# Computational notebook: a helical minibinder against a PRD domain

The target was a PRD domain-containing protein from *Ligilactobacillus acidipiscis*. PRD domains are best known from bacterial regulators that control genes for sugar use.

Target sequence: MDSLYLIEKRTGIRLPKSELTFLTYHYVDAQNNSEGTIQSAKLAELTNRAIEIVQYHYQLILDQNSANYVRFVTHLRFFILRQLHQGSEEVPKVDPQLLAIVKENYKKAFQGAQKVGKMLIEIMGCQVSEEELFYLTLHIDRVTRRQ

The binder was a 94-residue minibinder, and each variant below was built on the best design so far, which at the outset was the starting design.

Starting binder sequence: SSEEEKEKEKKEIKKLLSKLENKYGEIEKKIEKIEKRLERVEELEEEEEDEEKKEEIIKIEILVLKNLLKTQEKKHQVFDKIEVAELALELLNQ

Co-folded model of the target and the binder:
């Protein structure tokens, strides 16, 4: 389970930063001794389901070797982590005019973000703010563009 | 004029980008320091043979890992702000 982190530690072979962040979360969460193991497994599951939702929505397989994929997965993990652990803290506010432009000009990406948001609402009973949808839309658009 | 207003807004966005890029670099340096601290704590853990002392070192390691995660999240949020500012600038150039 944590073998990649231990391998990097023992051998000096570096993992991508997104994998280190994810392994760090699992390690820290397991040591907190509450529902940590369940939340770590749920974070991994929900992240994978979000990726699958986007791939199905676009009818494509994302390029796991791209910088945009790494940024997208990192965003998903922090986004889901905020829903699992947070009170009222939120992402930076967005100019309403810019939000409207993104909804209009990035319709497919926004629809993908809404599908991911709907999945989280249904599974966790959380609320997903317009700001969360905005940032998710940008990441979905960038990871699904042919670079 | 409308073109004057656009150029003024572009100038403000470029100023914001410069500040955000500086903040991003500062956070990267902070992450490097935390990573070095983590490496040192991991070395102390491996060198320690007393199980009670080792357990105390592991507690410190967990705190360093929590700080690393929080700092990585802050870096990601600053990156997102940079992306939003760049998007706004792209829209003004259309």
């Amino acid at each position: 389970m944590d073998s990649l982190y231990l391998i990097e530690k023992r051998t000096g072979i570096r993992l991508p930063k997104s994998e280190l962040t994810f392994l760090t979360y699992h390690y820290v969460d397991a040591q907190n001794n509450s529902e940590g193991t369940i939340q770590s497994a749920k974070l991994a599951e929900l992240t994978n389901r979000a990726i699958e939702i986007v791939q199905y929505h676009y009818q494509l397989i994302l390029d796991q070797n791209s910088a945009n994929y790494v940024r997208f997965v990192t965003h998903l993990r922090f986004f889901i982590l905020r829903q699992l652990h947070q009170g009222s803290e939120e992402v930076p506010k967005v100019d309403p005019q810019l939000l409207a432009i993104v909804k209009e000009n990035y319709k497919k990406a926004f629809q993908g973000a809404q599908k991911v948001g709907k999945m989280l609402i249904e599974i966790m009973g959380c609320q997903v703010s317009e700001e969360e949808l905005f940032y998710l839309t940008l990441h979905i658009d960038r990871v699904t563009r042919r670079q | 004029s409308s073109e004057e207003e656009k150029e003024k807004e572009k100038k403000e966005i470029k100023k914001l980008l410069s500040k955000l890029e500086n903040k991003y670099g500062e956070i990267e340096k902070k992450i490097e320091k935390i990573e070095k601290r983590l490496e040192r704590v991991e070395e102390l853990e491996e060198e320690e043979e007393d199980e009670e002392k080792k357990e105390e070192i592991i507690k410190i390691e967990i705190l360093v890992l929590k700080n690393l995660l929080k700092t990585q999240e802050k870096k990601h949020q600053v990156f997102d702000k940079i992306e939003v500012a760049e998007l706004a600038l792209e829209l003004l150039n259309q």

The site is a mostly helical surface. It mixes greasy and aromatic target residues (L6, F22, Y25, F78, F134, L138) with positively charged ones (K17, R71, R142, R145). The binder met it mainly through its second helix. There, L65 and L69 faced target T24, Y25 and F78, while V84, L87 and L91 lay against F134, Y135, L98 and I101.

Everything here, structures and outcomes alike, was computed by a model; nothing was measured.

## 1. V to I at position 84

V84 sat on the binder's second helix, against target F134 and Y135. The change kept a greasy side chain but made it slightly larger.

After V to I at position 84, the binder was predicted to show a large loss in affinity relative to the best design so far. V84 stayed. I84 still touched F134 and Y135, so the contacts do not explain the drop. Perhaps there was little room for a bulkier side chain.

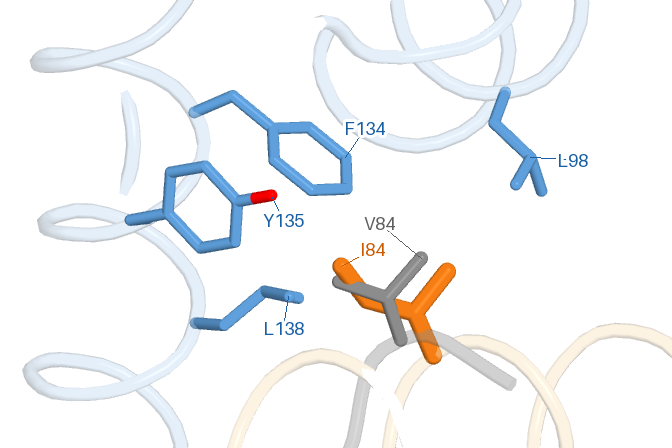
V to I at position 84, drawn with target residues L98, F134, Y135 and L138; the old side chain is gray, the new one orange and the target blue. Each close-up shows one of several predicted models, with close polar atoms joined by dashes; a bond that most other predictions lack is treated as absent in the text.

## 2. E to L at position 83

E83, next along the same helix, rested on target R142 and formed a salt bridge with it. The change gave up that charge for a greasy side chain.

Versus the best design so far, L at position 83 was predicted to bind better, and it was carried forward. L83 reached target L138 and H139 as well as R142. Binder E86 now paired with R142, and binder Y24 hydrogen-bonded to R71. The likely reason is that a greasy side chain suits L138, while R142 still had an acidic partner.

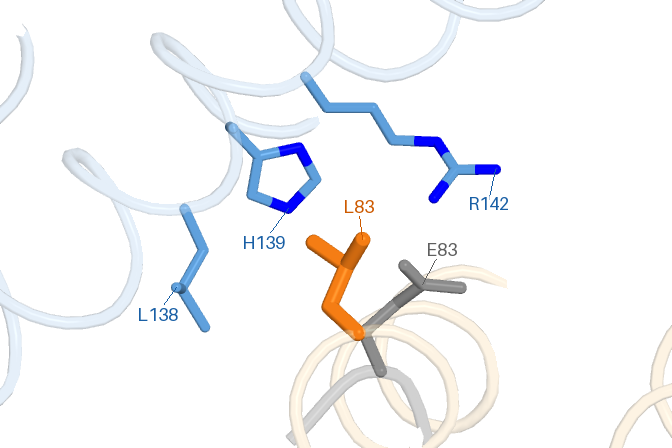
E to L at position 83, drawn with target residues L138, H139 and R142.

## 3. Changes at positions 26, 65, 76 and 83

Four changes came together: E to K at 26, L to E at 65, H to S at 76 and L to E at 83. E26, on the first helix, had no steady target contact. L65 touched target T24. H76 lay against T74, H75 and F78, with a hydrogen bond to H75. L83 covered L138, H139 and R142.

Effect of the four changes on target engagement: predicted to be greatly reduced relative to the best design so far, which was kept. S76 hardly reached H75, E83 regained its salt bridge with R142 but lost L138, and E65 touched T21 and T24. The short S side chain probably could not fill the space H76 had occupied, but the set does not show how much each change cost.

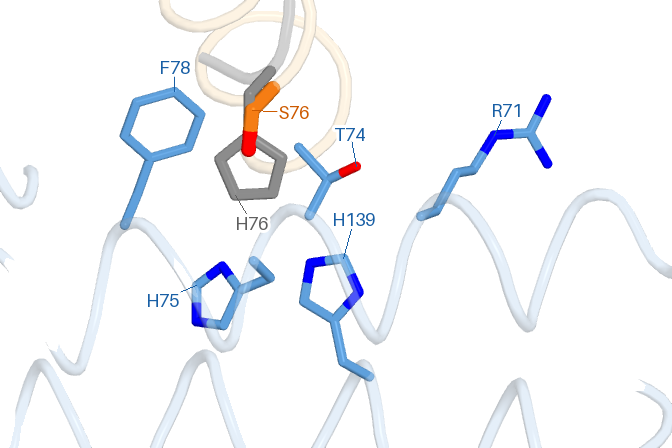
H to S at position 76, drawn with target residues R71, T74, H75, F78 and H139.

## 4. L to I at position 65

L65, near the start of the binder's contact surface on helix 2, touched target T24. The change swapped one greasy side chain for another of the same size but different branching.

The short version for L to I at position 65: likely no change in predicted binding. L65 was retained. I65 made only slight contact with T21 and T24. So little was at stake here, probably, that a small change in shape hardly mattered.

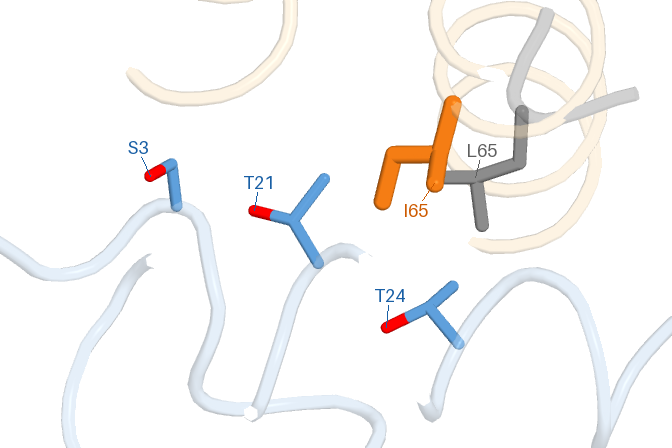
L to I at position 65, drawn with target residues S3, T21 and T24.

## 5. L to H at position 83

L83 was covering target L138, H139 and R142. The change put a polar ring in its place.

After L to H at position 83, the binder was predicted to show a large loss in affinity relative to the best design so far, so L83 remained. H83 touched L138 and R142 and hydrogen-bonded to R142, but F79 lost its contacts with H139 and R142, and Y24 lost its hydrogen bond to R71. The likely reason is that H is less greasy than L beside L138, and one new hydrogen bond did not make up for that.

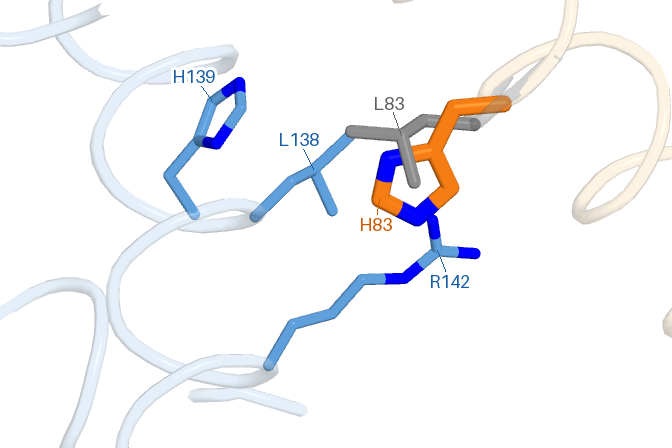
L to H at position 83, drawn with target residues L138, H139 and R142.

## 6. L to Y at position 65

L65 still touched target T24. This change tried a larger, aromatic side chain.

Versus the best design so far, Y at position 65 was predicted to bind equally well, and L65 was kept. Y65 also touched T24, though the whole binder shifted in the model, which makes a close comparison unsafe. The extra size seems to have found no additional partner.

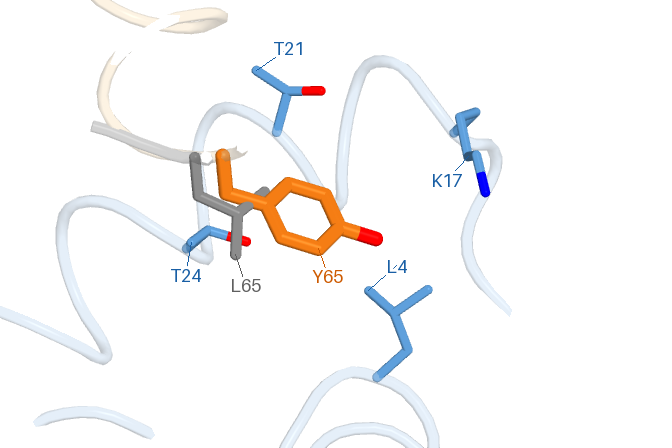
L to Y at position 65, drawn with target residues L4, K17, T21 and T24.

## 7. E to I at position 90

E90, towards the end of helix 2, hydrogen-bonded to target Y106 and formed a salt bridge with R145. The change removed both the charge and the polarity.

Effect of E to I at position 90 on target engagement: predicted to be comparable to the best design so far, which kept its E90. I90 only grazed Y106. Losing two polar contacts at no predicted cost suggests that they had added little overall.

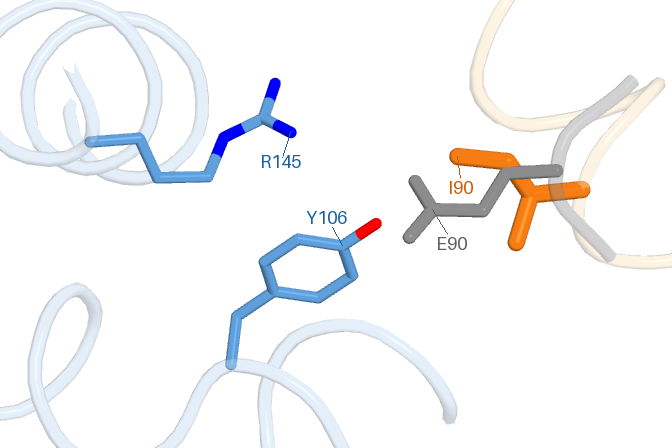
E to I at position 90, drawn with target residues Y106 and R145.

## 8. Changes at positions 66, 69, 79 and 83

This variant combined K to M at 66, L to F at 69, F to E at 79 and L to H at 83. K66 touched target Y25, and L69 touched F22 and Y25. F79 lay on R71, H139 and R142, and L83 on L138, H139 and R142.

The short version for these four changes: likely much worse predicted binding. None was adopted. The model gave no reliable placement of the binder, so there were no new contacts to read. H at 83 had already been predicted to be very costly alone and may have been enough; the other three cannot be judged from this set.

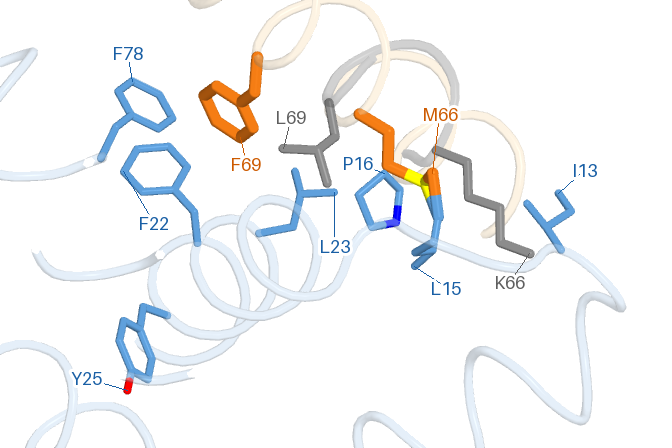
L to F at position 69 and K to M at position 66, drawn with target residues I13, L15, P16, F22, L23, Y25 and F78.

## 9. Changes at positions 19, 72, 79 and 83

Here K to I at 19, Q to L at 72, F to W at 79 and L to E at 83 were made together. K19 had no steady target contact, and Q72 only brushed F78. F79 lay on R71, H139 and R142, and L83 on L138, H139 and R142.

After these four changes, the binder was predicted to show parity in affinity with the best design so far, which stayed in place. L72 now lay against S18 and T21, W79 kept only R71, and E83 paired with R142. Since E at 83 had been predicted to be weaker than L, something else in the set probably compensated, perhaps the greasy contact from L72.

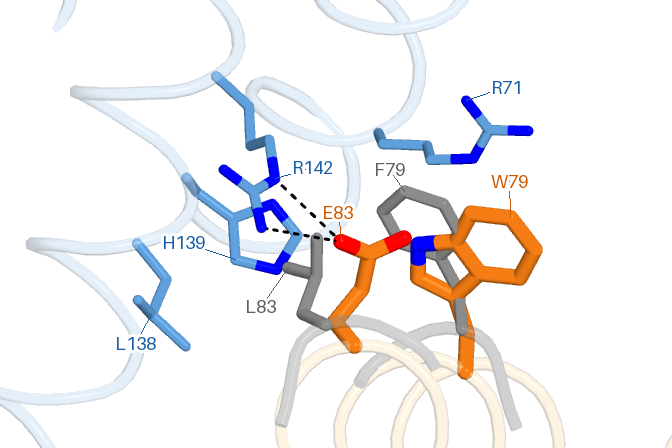
L to E at position 83 and F to W at position 79, drawn with target residues R71, L138, H139 and R142.

## 10. F to K at position 79

F79 lay across target R71, H139 and R142. The change replaced its aromatic ring with a positively charged chain.

Versus the best design so far, K at position 79 was predicted to bind worse, so F79 stayed. K79 touched only R71, and the two carry the same charge. Repulsion between them, along with the lost ring, is the likely reason.

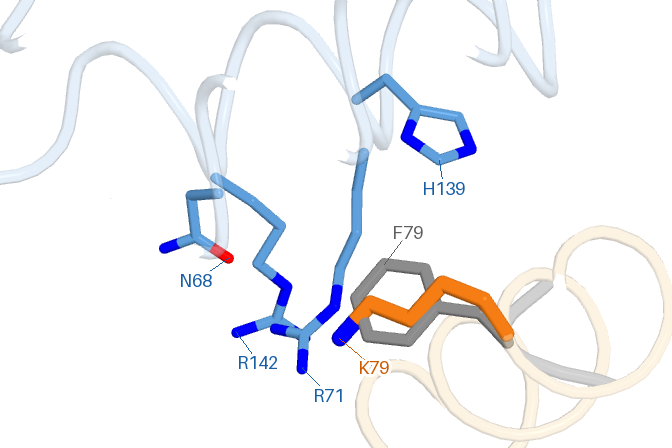
F to K at position 79, drawn with target residues N68, R71, H139 and R142.

## 11. L to R at position 65

L65 touched target T24. The change introduced a long, positively charged side chain.

Effect of L to R at position 65 on target engagement: predicted to be comparable to the best design so far, and L65 was left in place. R65 touched L20 and T24. Its length probably kept some contact, while its charge found no acidic partner.

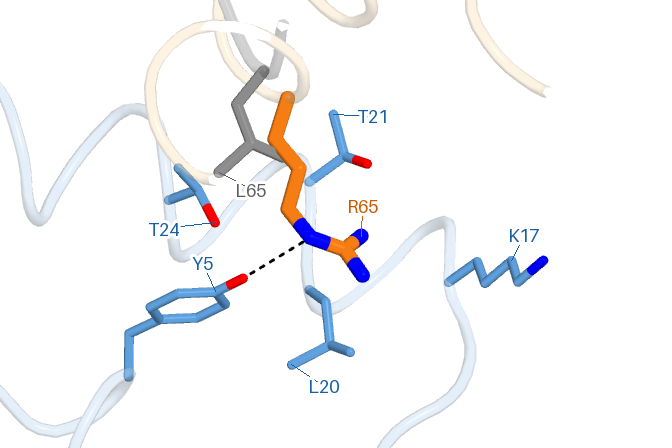
L to R at position 65, drawn with target residues Y5, K17, L20, T21 and T24.

## 12. L to R at position 69

L69 sat on target F22 and Y25, in an aromatic part of the site. The change again brought in a long, positive side chain.

The short version for L to R at position 69: likely no change in predicted binding. L69 was kept. R69 touched T21, F22, Y25 and F78, and elsewhere binder E39 paired with K17 and E61 reached Y5. More contacts did not mean a better prediction; the cost of burying a charge may have cancelled them.

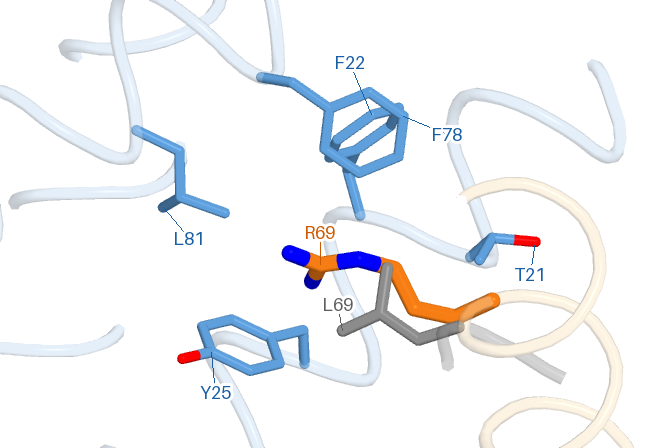
L to R at position 69, drawn with target residues T21, F22, Y25, F78 and L81.

## 13. Changes at positions 24, 65, 68 and 80

Four changes were combined: Y to W at 24, L to T at 65, L to Y at 68 and D to Y at 80. Y24, on the first helix, hydrogen-bonded to target R71. L65 touched T24 and L68 touched T21. D80 lay on Y135 and hydrogen-bonded to H139.

After these four changes, the binder was predicted to show a large loss in affinity relative to the best design so far, which was retained. The model again gave no trustworthy placement, so no contacts can explain the result. Replacing small D80 with bulky Y may have caused a clash, but the set does not isolate it.

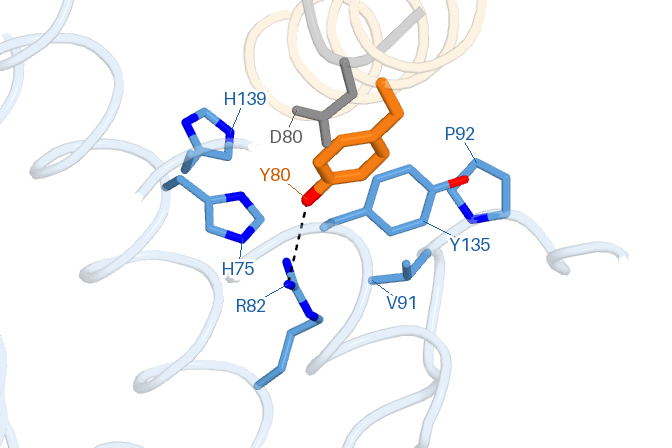
D to Y at position 80, drawn with target residues H75, R82, V91, P92, Y135 and H139.

## 14. D to N at position 80

D80 lay on target Y135 and hydrogen-bonded to H139. The change kept nearly the same size and shape but removed the negative charge.

Versus the best design so far, N at position 80 was predicted to bind better, and it was carried forward with L83. N80 made the same contacts as D80, so they do not account for the gain. A neutral side chain may simply be less costly to bury against Y135.

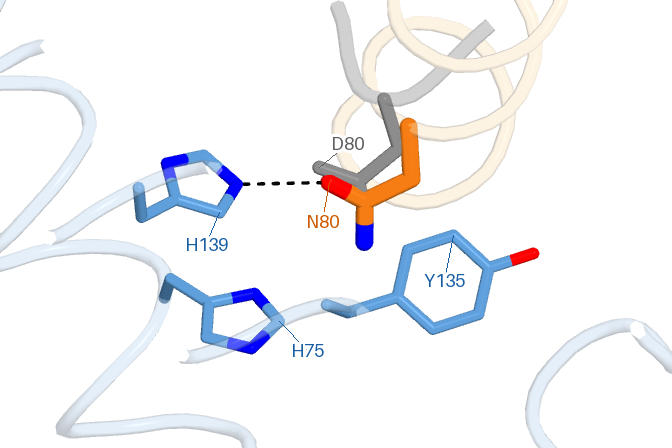
D to N at position 80, drawn with target residues H75, Y135 and H139.

## 15. Changes at positions 68, 69, 72 and 79

This variant joined L to E at 68, L to Y at 69, Q to M at 72 and F to W at 79. L68 touched target T21, and L69 touched F22, Y25 and F78. Q72 only skimmed T21 and F78, while F79 lay on R71 and H139.

Effect of the four changes on target engagement: predicted to be improved relative to the best design so far, and all four were carried forward. Y69 touched T21, F22, Y25, F78 and L81. M72 lay on S18 and T21, E68 hydrogen-bonded to T21, and W79 kept R71. Elsewhere, I58 reached L6, while L65 and E61 reached Y5. Y69's aromatic ring seems well suited to its aromatic neighbours, but the gain belongs to the set.

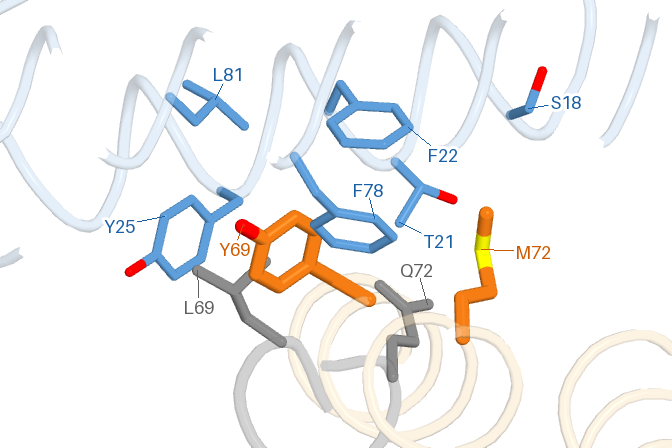
L to Y at position 69 and Q to M at position 72, drawn with target residues S18, T21, F22, Y25, F78 and L81.

## 16. L to E at position 65

In this background L65 touched target Y5, L20 and T24. The change made it negatively charged.

The short version for L to E at position 65: likely no change in predicted binding. L65 was kept. E65 touched only T24, and both I58's contact with L6 and E61's hydrogen bond to Y5 disappeared. The contacts suggest a loss that the prediction did not show; perhaps this edge of the site adds little.

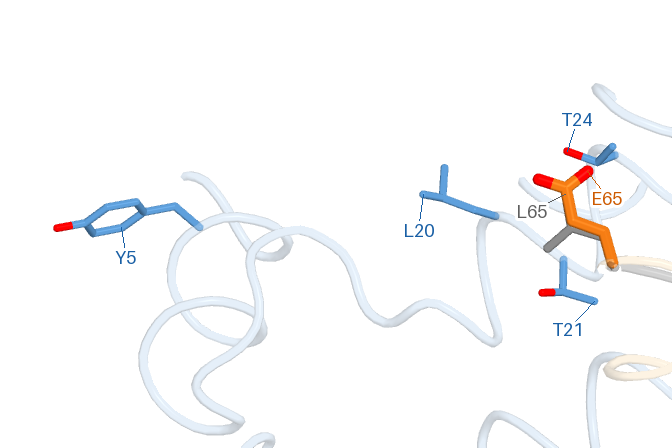
L to E at position 65, drawn with target residues Y5, L20, T21 and T24.

## The overall best design

The overall best was the variant from entry 15, carrying L83, N80, E68, Y69, M72 and W79. It was predicted to bind far better than the starting design, with a confidently modelled interface.

Final binder sequence: SSEEEKEKEKKEIKKLLSKLENKYGEIEKKIEKIEKRLERVEELEEEEEDEEKKEEIIKIEILVLKNEYKTMEKKHQVWNKILVAELALELLNQ

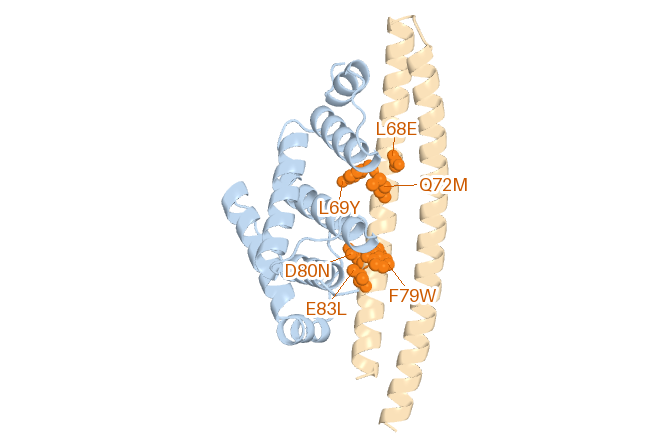
The whole final complex, with the target pale blue, the binder pale orange and the side chains that differ from the start shown as orange spheres.

## What this target wants from a binder

The predictions favor a binder helix that lays a mostly greasy and aromatic face along the target, with acidic side chains near its positive residues. Position 83 gave the clearest lesson. Beside target L138, L was favored over E, and H was strongly disfavored. At 84, V was much preferred to I against F134 and Y135, so even a small increase in size there is a risk. At 80, neutral N was favored over D beside Y135 and H139.

Position 79, near R71, favors an aromatic side chain. K was predicted to be worse there, while W appeared in one set that matched the best design of its time and in another that improved on it. Y at 69, M at 72 and E at 68 belonged to that improved set, so their separate values remain unknown. Y69 does fit the aromatic surroundings of F22, Y25 and F78, although R at 69 had matched L in an earlier background.

Position 65 is tolerant: I, Y, R and E each matched L when tested alone. E90 also looks replaceable, since I did as well. H76 is worth keeping for its contacts with T74, H75 and F78, though its loss was tested only in a set. E86 offers R142 an acidic partner, but it was never varied.

What to avoid, on these predictions, is positive charge beside R71, a polar ring against L138 and added bulk at 84. Contact lists alone are a poor guide, because some variants kept their contacts and fell, while others lost contacts and held level.